Editing a nanobody against a bacterial sulfurtransferase

The target is a bacterial sulfurtransferase: MNTAEVLEIDGRLIATDSDGYLLNAEDWSPLVAETLAQRDAVVLGKDHWTLIDFLHRFYQEFDIAPEMPILSRNLCKDQHNCRWTRTYINKLFPGGAKMACRYAGLSVPVGRSCL

The starting nanobody, numbered sequentially rather than by an antibody scheme, is: AVQLQASGGGFVQPGGSLRLSCAASGFDVDIWLMGWFRQAPGKEREFVSAIAGIRGTTYYADSVKGRFTISRDNSKNTVYLQMNSLRAEDTATYYCARGVSALFLKNPTPSNFDVWGQGTQVTVSS

Co-folded model of the target and the binder:
């Protein structure tokens, strides 16, 4: 299977695999996320960016993506309705949890699911 | 075009305060990694502070913790650095920058940033 495709973003060439996962997480930027989302006809809004930011913070701390109970506990601790259910995340990312990780520049977690 | 315009530098006595501004155009600061670096003559550009992502998480170099505060005003698309209790060693040209990845902020370097503003001079002297 072909292992690399290329995104051109502001004159830079950024390598991904054939599924759109970054080959190097250091290449990520909001433009990468928007470019990948545009290819899927998804417009990234505030809740998309909130989830992406949380995935980045969790990954920085633990080198893995969080599982759903951890995500829900942490996001719902902001004292509001817990809209961060699997159903809501699937509305935000029609491709499911893998789509969220791909937009966040994170590969499928070793030994764990992404969300 | 993506541009950053830093301003607010000047001359100040030790113990004084200054507020730097970084006005951004061509992108929204609230979803990006935004940072301040500084460079004194004869030294390498060093990390000062950053603010990242839509939730606005802040980061500081140990040398400025407790004295400097980074913030932003999304309605003006502008990032600020409030510098209090200034010391002679804070004398430098200060640069604002847009970062390429928040994932590596544990040890930020200039290579983590892809757009740079022109510097603004801060001079702390008696």
């Amino acid at each position: 299977m072909n292992t690399a495709e290329v995104l051109e973003i502001d004159g830079r060439l950024i390598a991904t695999d054939s599924d759109g996962y970054l080959l190097n997480a250091e290449d990520w930027s909001p433009l990468v996320a928007e470019t990948l989302a545009q290819r899927d006809a998804v417009v990234l809004g505030k809740d998309h960016w909130t989830l992406i930011d949380f995935l980045h913070r969790f990954y920085q701390e633990f080198d893995i993506a969080p599982e759903m109970p951890i995500l829900s506990r942490n996001l719902c601790k902001d004292q509001h309705n817990c809209r961060w259910t699997r159903t809501y995340i699937n509305k935000l990312f029609p491709g499911g949890a893998k789509m969220a990780c791909r937009y966040a520049g994170l590969s499928v977690p070793v030994g764990r699911s992404c969300l | 075009a993506v541009q950053l315009q830093a301003s607010g530098g000047g001359f100040v006595q030790p113990g004084g305060s200054l507020r730097l501004s970084c006005a951004a155009s061509g992108f929204d600061v609230d979803i990006w990694l935004m940072g301040w670096f500084r460079q004194a003559p004869g030294k390498e550009r060093e990390f000062v502070s950053a603010i990242a992502g839509i939730r606005g998480t802040t980061y500081y170099a140990d040398s400025v913790k407790g004295r400097f505060t980074i913030s932003r005003d999304n309605s003006k698309n502008t990032v600020y650095l409030q510098m209090n209790s200034l010391r002679a060693e804070d004398t430098a040209t200060y640069y604002c920058a847009r970062g390429v990845s928040a994932l590596f902020l544990k040890n930020p370097t200039p290579s983590n940033f892809d757009v740079w503003g022109q510097g603004t001079q801060v001079t702390v002297s008696s």

All structures and changes in binding described here come from computation, not measurement.

Round 1. N112R, in CDR3, gives a predicted gain in affinity over the starting design. The asparagine has no stable contact with the target, whereas the arginine just reaches target E26. Binder K106 meanwhile stops packing against target Q60. The new contact is slight, but a long, positive side chain near a glutamate plausibly adds electrostatic attraction. N112R is kept, and this variant becomes the parent, the design on which further edits are made and judged.

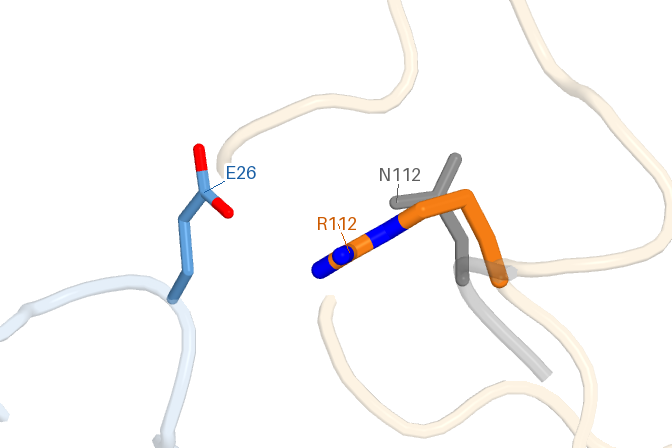
N112R beside target E26, with the old side chain in gray, the new one in orange and the target residue in blue. The close-ups each come from a single predicted structure, whose polar contacts are dashed; the text follows the consensus of the predictions, so the two can differ.

Round 2. For F104G with R112E, both in CDR3, the predicted change in binding is a large decrease. In the parent, F104 rests against target E26 and R112 grazes it. The variant cannot be placed reliably on the target, so its contacts are unknown. Removing the ring and bringing a negative charge toward E26 could both hurt, and their effects cannot be separated here. The parent stays.

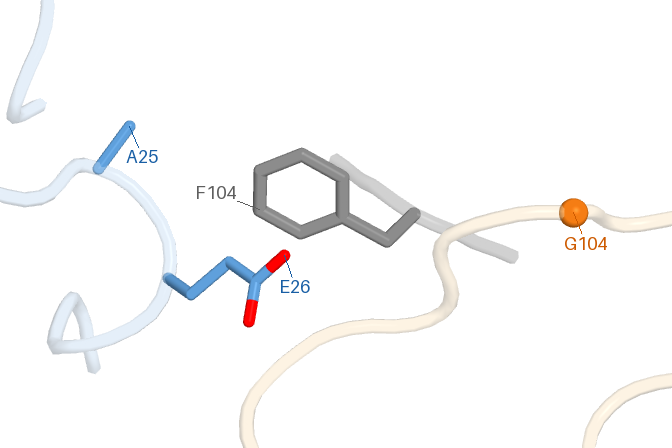
F104G near target A25 and E26, with the variant laid onto the parent's pose.

Round 3. The computed outcome for G53T in CDR2 with S101P in CDR3 is a large loss relative to the parent. Before the edits, binder G53 brushes target D53 and binder S101 brushes target W28; afterward, no dependable pose emerges. Threonine needs more room than glycine, and proline restricts the backbone, so either might distort its loop. Neither edit is kept.

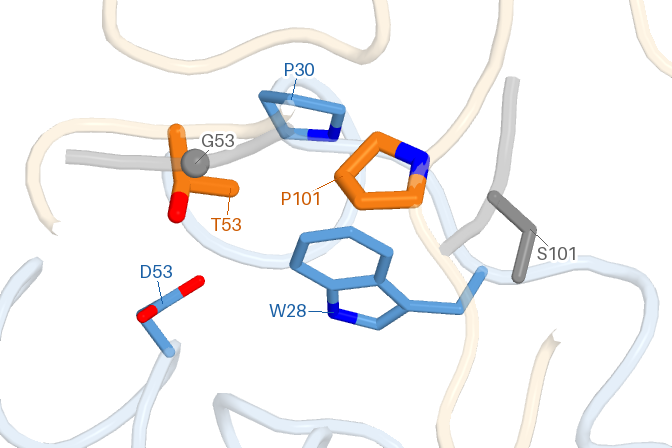
G53T and S101P near target W28, P30 and D53, with the variant laid onto the parent's pose.

Round 4. With R112D, the nanobody's modelled grip is far looser than before. The arginine lies at the edge of contact with target E26, while the aspartate variant has no well-defined placement. This edit isolates position 112, and repulsion between carboxylates is a reasonable inference. It also fits the gain with arginine and the loss in the pair containing glutamate. R112 stays.

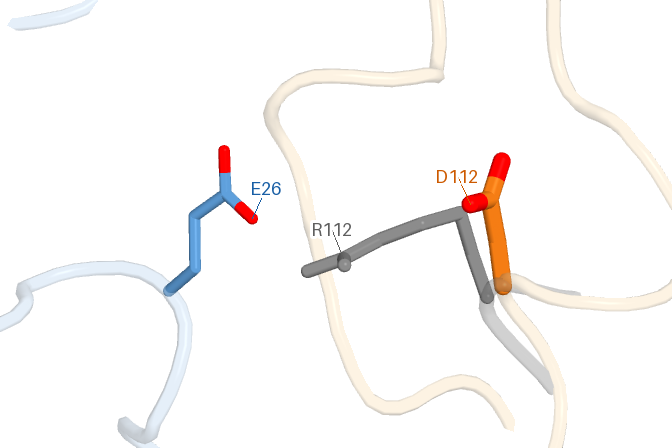
R112D beside target E26, with the variant laid onto the parent's pose.

Round 5. S101D, in CDR3, is predicted to strongly disfavor complex formation. The serine makes only glancing contact with target W28, and the variant yields no trustworthy pose. A charged group may be costly beside an aromatic ring, but so light a contact does not explain the size of the loss. The edit is dropped.

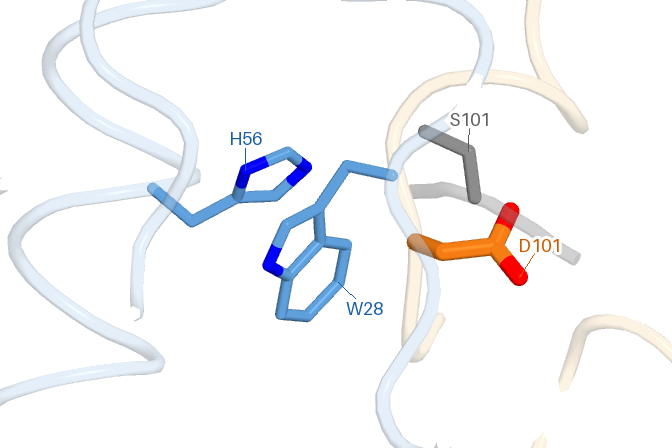
S101D with target W28 and H56.

Round 6. If W32M is made in CDR1, the parent is expected to remain by far the better binder. The tryptophan lies against target S29, P30 and L31, while the methionine variant cannot be positioned with confidence. Methionine is also hydrophobic, but its thin, flexible chain probably cannot replace a broad, rigid ring on this surface. W32 stays.

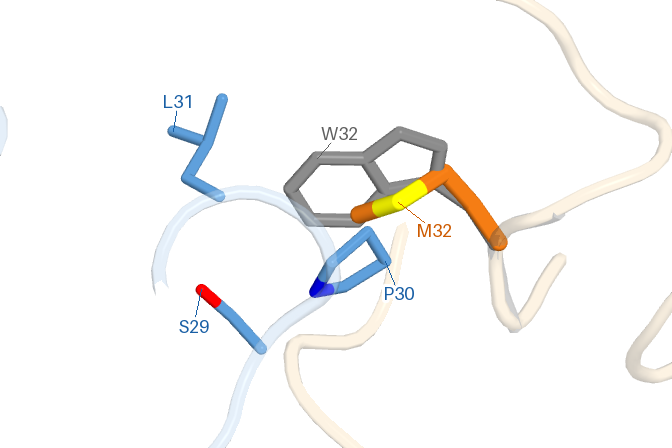
W32M near target S29, P30 and L31, with the variant laid onto the parent's pose.

Round 7. V29F in CDR1 with R55L in CDR2 gives a predicted gain in affinity. Binder position 29 makes no lasting target contact with either side chain. R55 packs against target D53 and F54 and forms a salt bridge with D53, but it also sits near the like charge of target R57. Leucine keeps the packing, gives up both charge interactions and hydrogen-bonds to D53 through its backbone. Elsewhere, binder I54 gains a backbone hydrogen bond to D53 and leaves target K46, and binder V100 replaces W32 against target S29. Binder A102 loses its backbone hydrogen bond to target Q60, and binder D28 approaches the similarly charged target E34. Relief of repulsion and better backbone bonding in CDR2 may outweigh these costs, although neither edit can be credited alone. Both join N112R in the new parent.

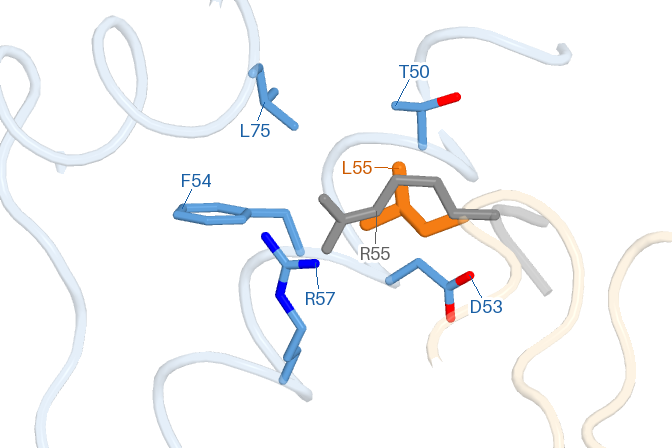
R55L among target T50, D53, F54, R57 and L75.

Round 8. For I31W in CDR1 with L105Q in CDR3, predicted binding falls sharply. The parent's I31 sits against target P30 and W49, and its L105 only skims target Q60. No reliable structure is obtained for the variant complex. Tryptophan may be too bulky for the space that isoleucine fills, though the glutamine could also contribute. Both edits are discarded.

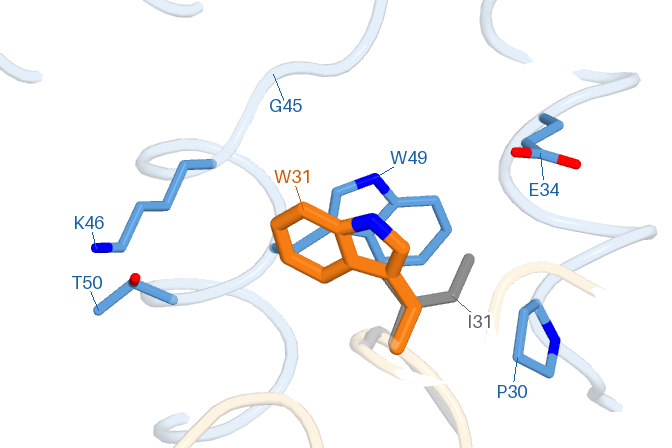
I31W near target P30, E34, K46, W49 and T50, with the variant laid onto the parent's pose.

Round 9. Compared with the parent, I54T with L55G, both in CDR2, produces a large computed loss of binding. Threonine still packs against target W49 and T50, but the backbone hydrogen bond from position 54 to target D53 disappears. Glycine retains only a faint contact with D53, without leucine's hydrogen bond or its packing against target F54. Binder R112 also stops packing against target E26. Together, the smaller side chains probably seat the loop less securely. The parent is unchanged.

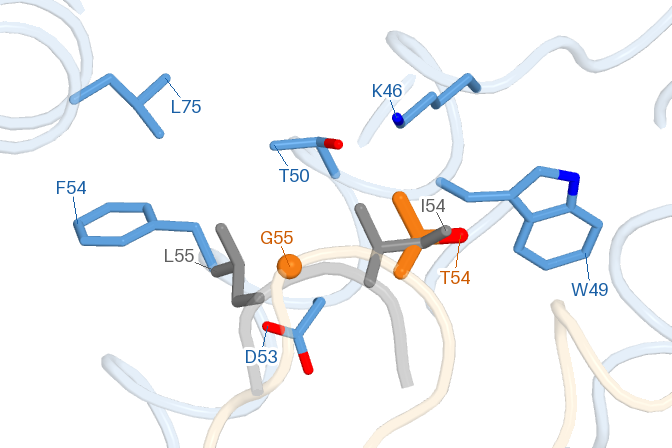
I54T and L55G with target W49, T50, D53 and F54.

Round 10. With L55G alone, the predicted hold on the target is much weaker. Leucine's packing against target D53 and F54 and its backbone hydrogen bond vanish, leaving no steady contact here. The hydrogen bonds from binder I54 to target D53 and from binder S101 to target H56 go too. The glycine is thus sufficient for a large loss without I54T. A side chain may support backbone bonds by holding its loop in place. L55 stays.

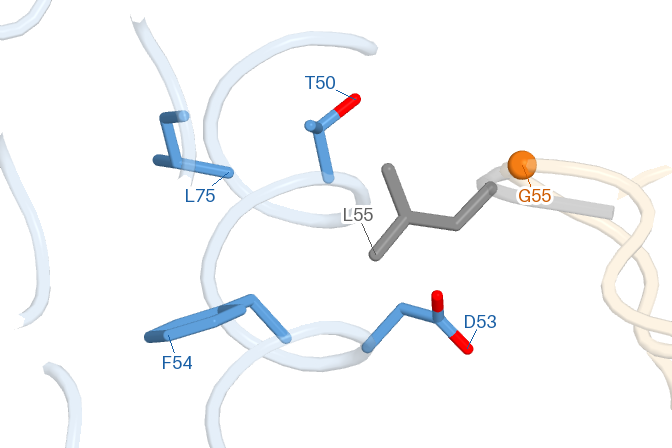
L55G with target T50, D53, F54 and L75.

Round 11. S101D, now made on the parent carrying F29 and L55, is expected to make complex formation far less favorable. In this parent, the serine packs against target W28 and H56 and hydrogen-bonds to H56. Aspartate keeps only the W28 contact. Binder R112 trades its salt bridge with target E26 for a hydrogen bond to that residue's backbone, binder F104 leaves target A25, and binder L55 gains target L75. Losses on both parents suggest that this site suits a small, neutral hydroxyl better than a carboxylate. S101 stays.

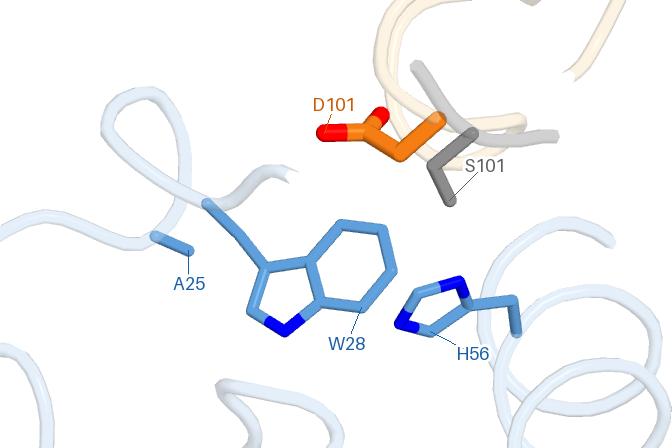
S101D with target A25, W28 and H56.

Round 12. If W32V is made in CDR1, the parent is predicted to outperform the variant by a wide margin. Tryptophan covers target P30 and L31, whereas valine makes no consistent contact. Binder I31 also leaves P30, and binder I54 loses its backbone bond to target D53. Binder D28 moves away from target E34, but any relief of repulsion appears insufficient. As with methionine, hydrophobicity without the ring's reach seems inadequate. The edit is dropped.

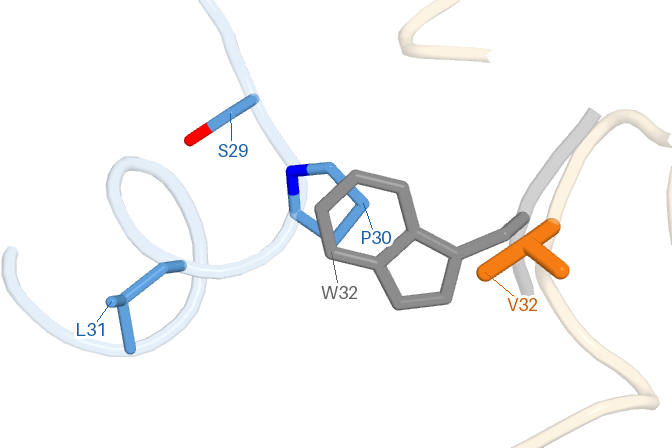
W32V with target S29, P30 and L31.

Round 13. W32Y in CDR1 with L55G in CDR2 gives a large predicted loss in affinity. Tyrosine keeps the contact with target P30 but misses target L31. Glycine again gives up target D53 and F54, and binder I54 and S101 lose the same hydrogen bonds as in round 10. Since L55G alone causes a large loss, this pair says little about the cost of tyrosine. Neither edit is carried forward.

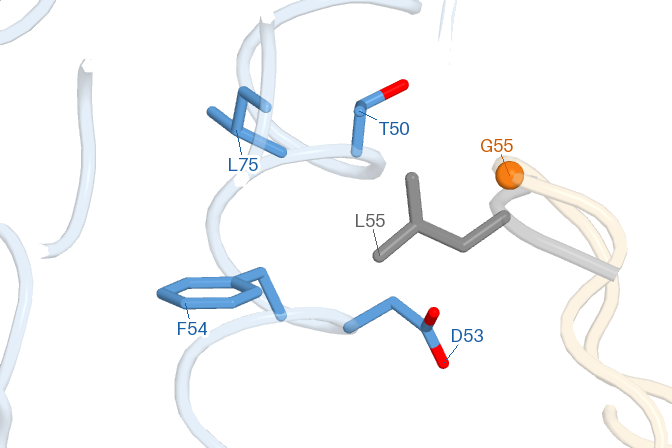
The L55G edit of this pair, with target T50, D53, F54 and L75.

Round 14. For L103S, in CDR3, the modelled change in binding is a steep decrease. Leucine nestles against target H56, Y59 and L106, while serine only brushes target H56 and Q60. Binder V100 leaves target S29 and binder K106 loses its hydrogen bond to the Q60 backbone, although binder I54 regains target K46. A small polar residue probably leaves this aromatic and aliphatic patch poorly covered. L103 stays.

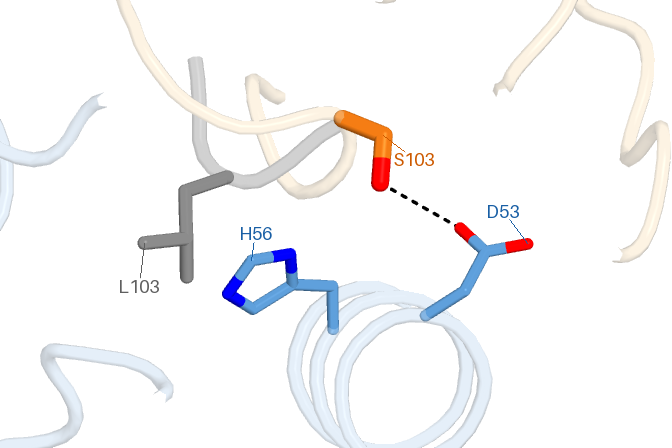
L103S near target D53 and H56, with the parent laid onto the variant's pose.

Round 15. The predicted outcome for I54L in CDR2 with R112L in CDR3 is a large loss of binding relative to the parent. The nanobody shifts on the target. Its residue 54 leaves target W49, T50 and D53, instead packing against target P30 and L31 and making a backbone hydrogen bond to target E34. L112 loses the arginine's packing and salt bridge with target E26. Binder S101 separates from target H56, and the salt bridge from binder K106 to target D63 breaks. Either the altered branching at 54 or the missing charge at 112 could drive the shift. The parent stays.

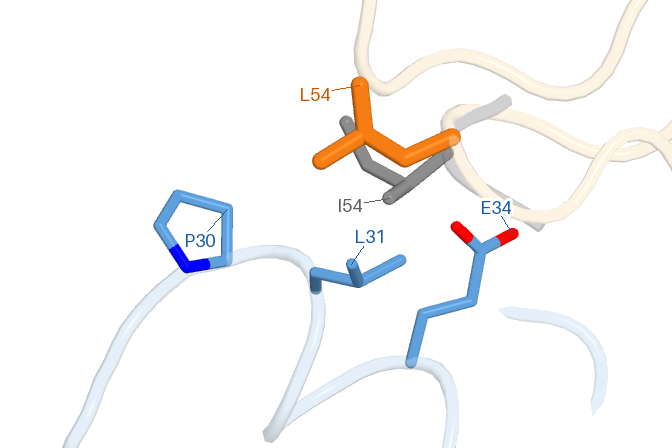
I54L near target P30, L31 and E34, with the parent laid onto the variant's pose.

The best design overall comes from round 7. It carries V29F, R55L and N112R, has a confidently modelled interface and is predicted to bind far better than the starting nanobody.

Its sequence is: AVQLQASGGGFVQPGGSLRLSCAASGFDFDIWLMGWFRQAPGKEREFVSAIAGILGTTYYADSVKGRFTISRDNSKNTVYLQMNSLRAEDTATYYCARGVSALFLKNPTPSRFDVWGQGTQVTVSS

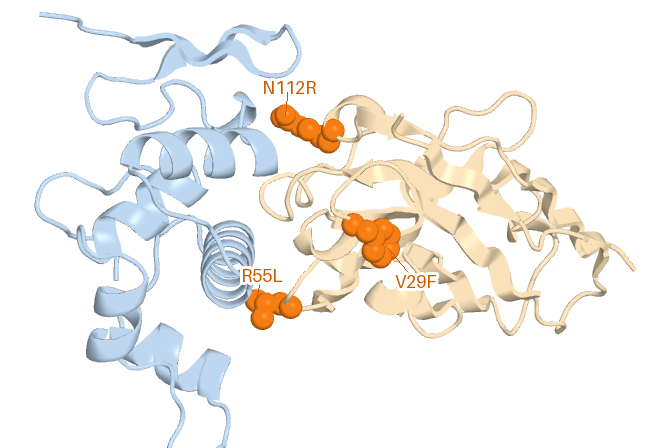
The whole final complex, with the target in pale blue, the binder in pale orange and the side chains of V29F, R55L and N112R as orange spheres.

Against this target, the predictions favor well-fitted nonpolar side chains in all three binder loops. In CDR1, that means a medium aliphatic I31 against target P30 and W49, and a broad aromatic W32 against target P30 and L31. In CDR2, I54 covers target W49 and T50, L55 reaches target F54, and both backbones bond to target D53. In CDR3, L103 meets target H56, Y59 and L106, while F104 lies against target A25 and E26. The evidence for I31, I54 and F104 comes only from paired edits, and the contribution of binder F29 is unresolved.

Among polar positions, the predictions favor a small, neutral S101 beside target W28 and H56, and a positive R112 facing target E26. Binder T57 bonds to target R57, and binder K106 to target Q60 and D63, though neither is tested by an edit. The predictions argue against acidic residues at binder positions 101 and 112, and against trimming the side chains at 32, 55 and 103.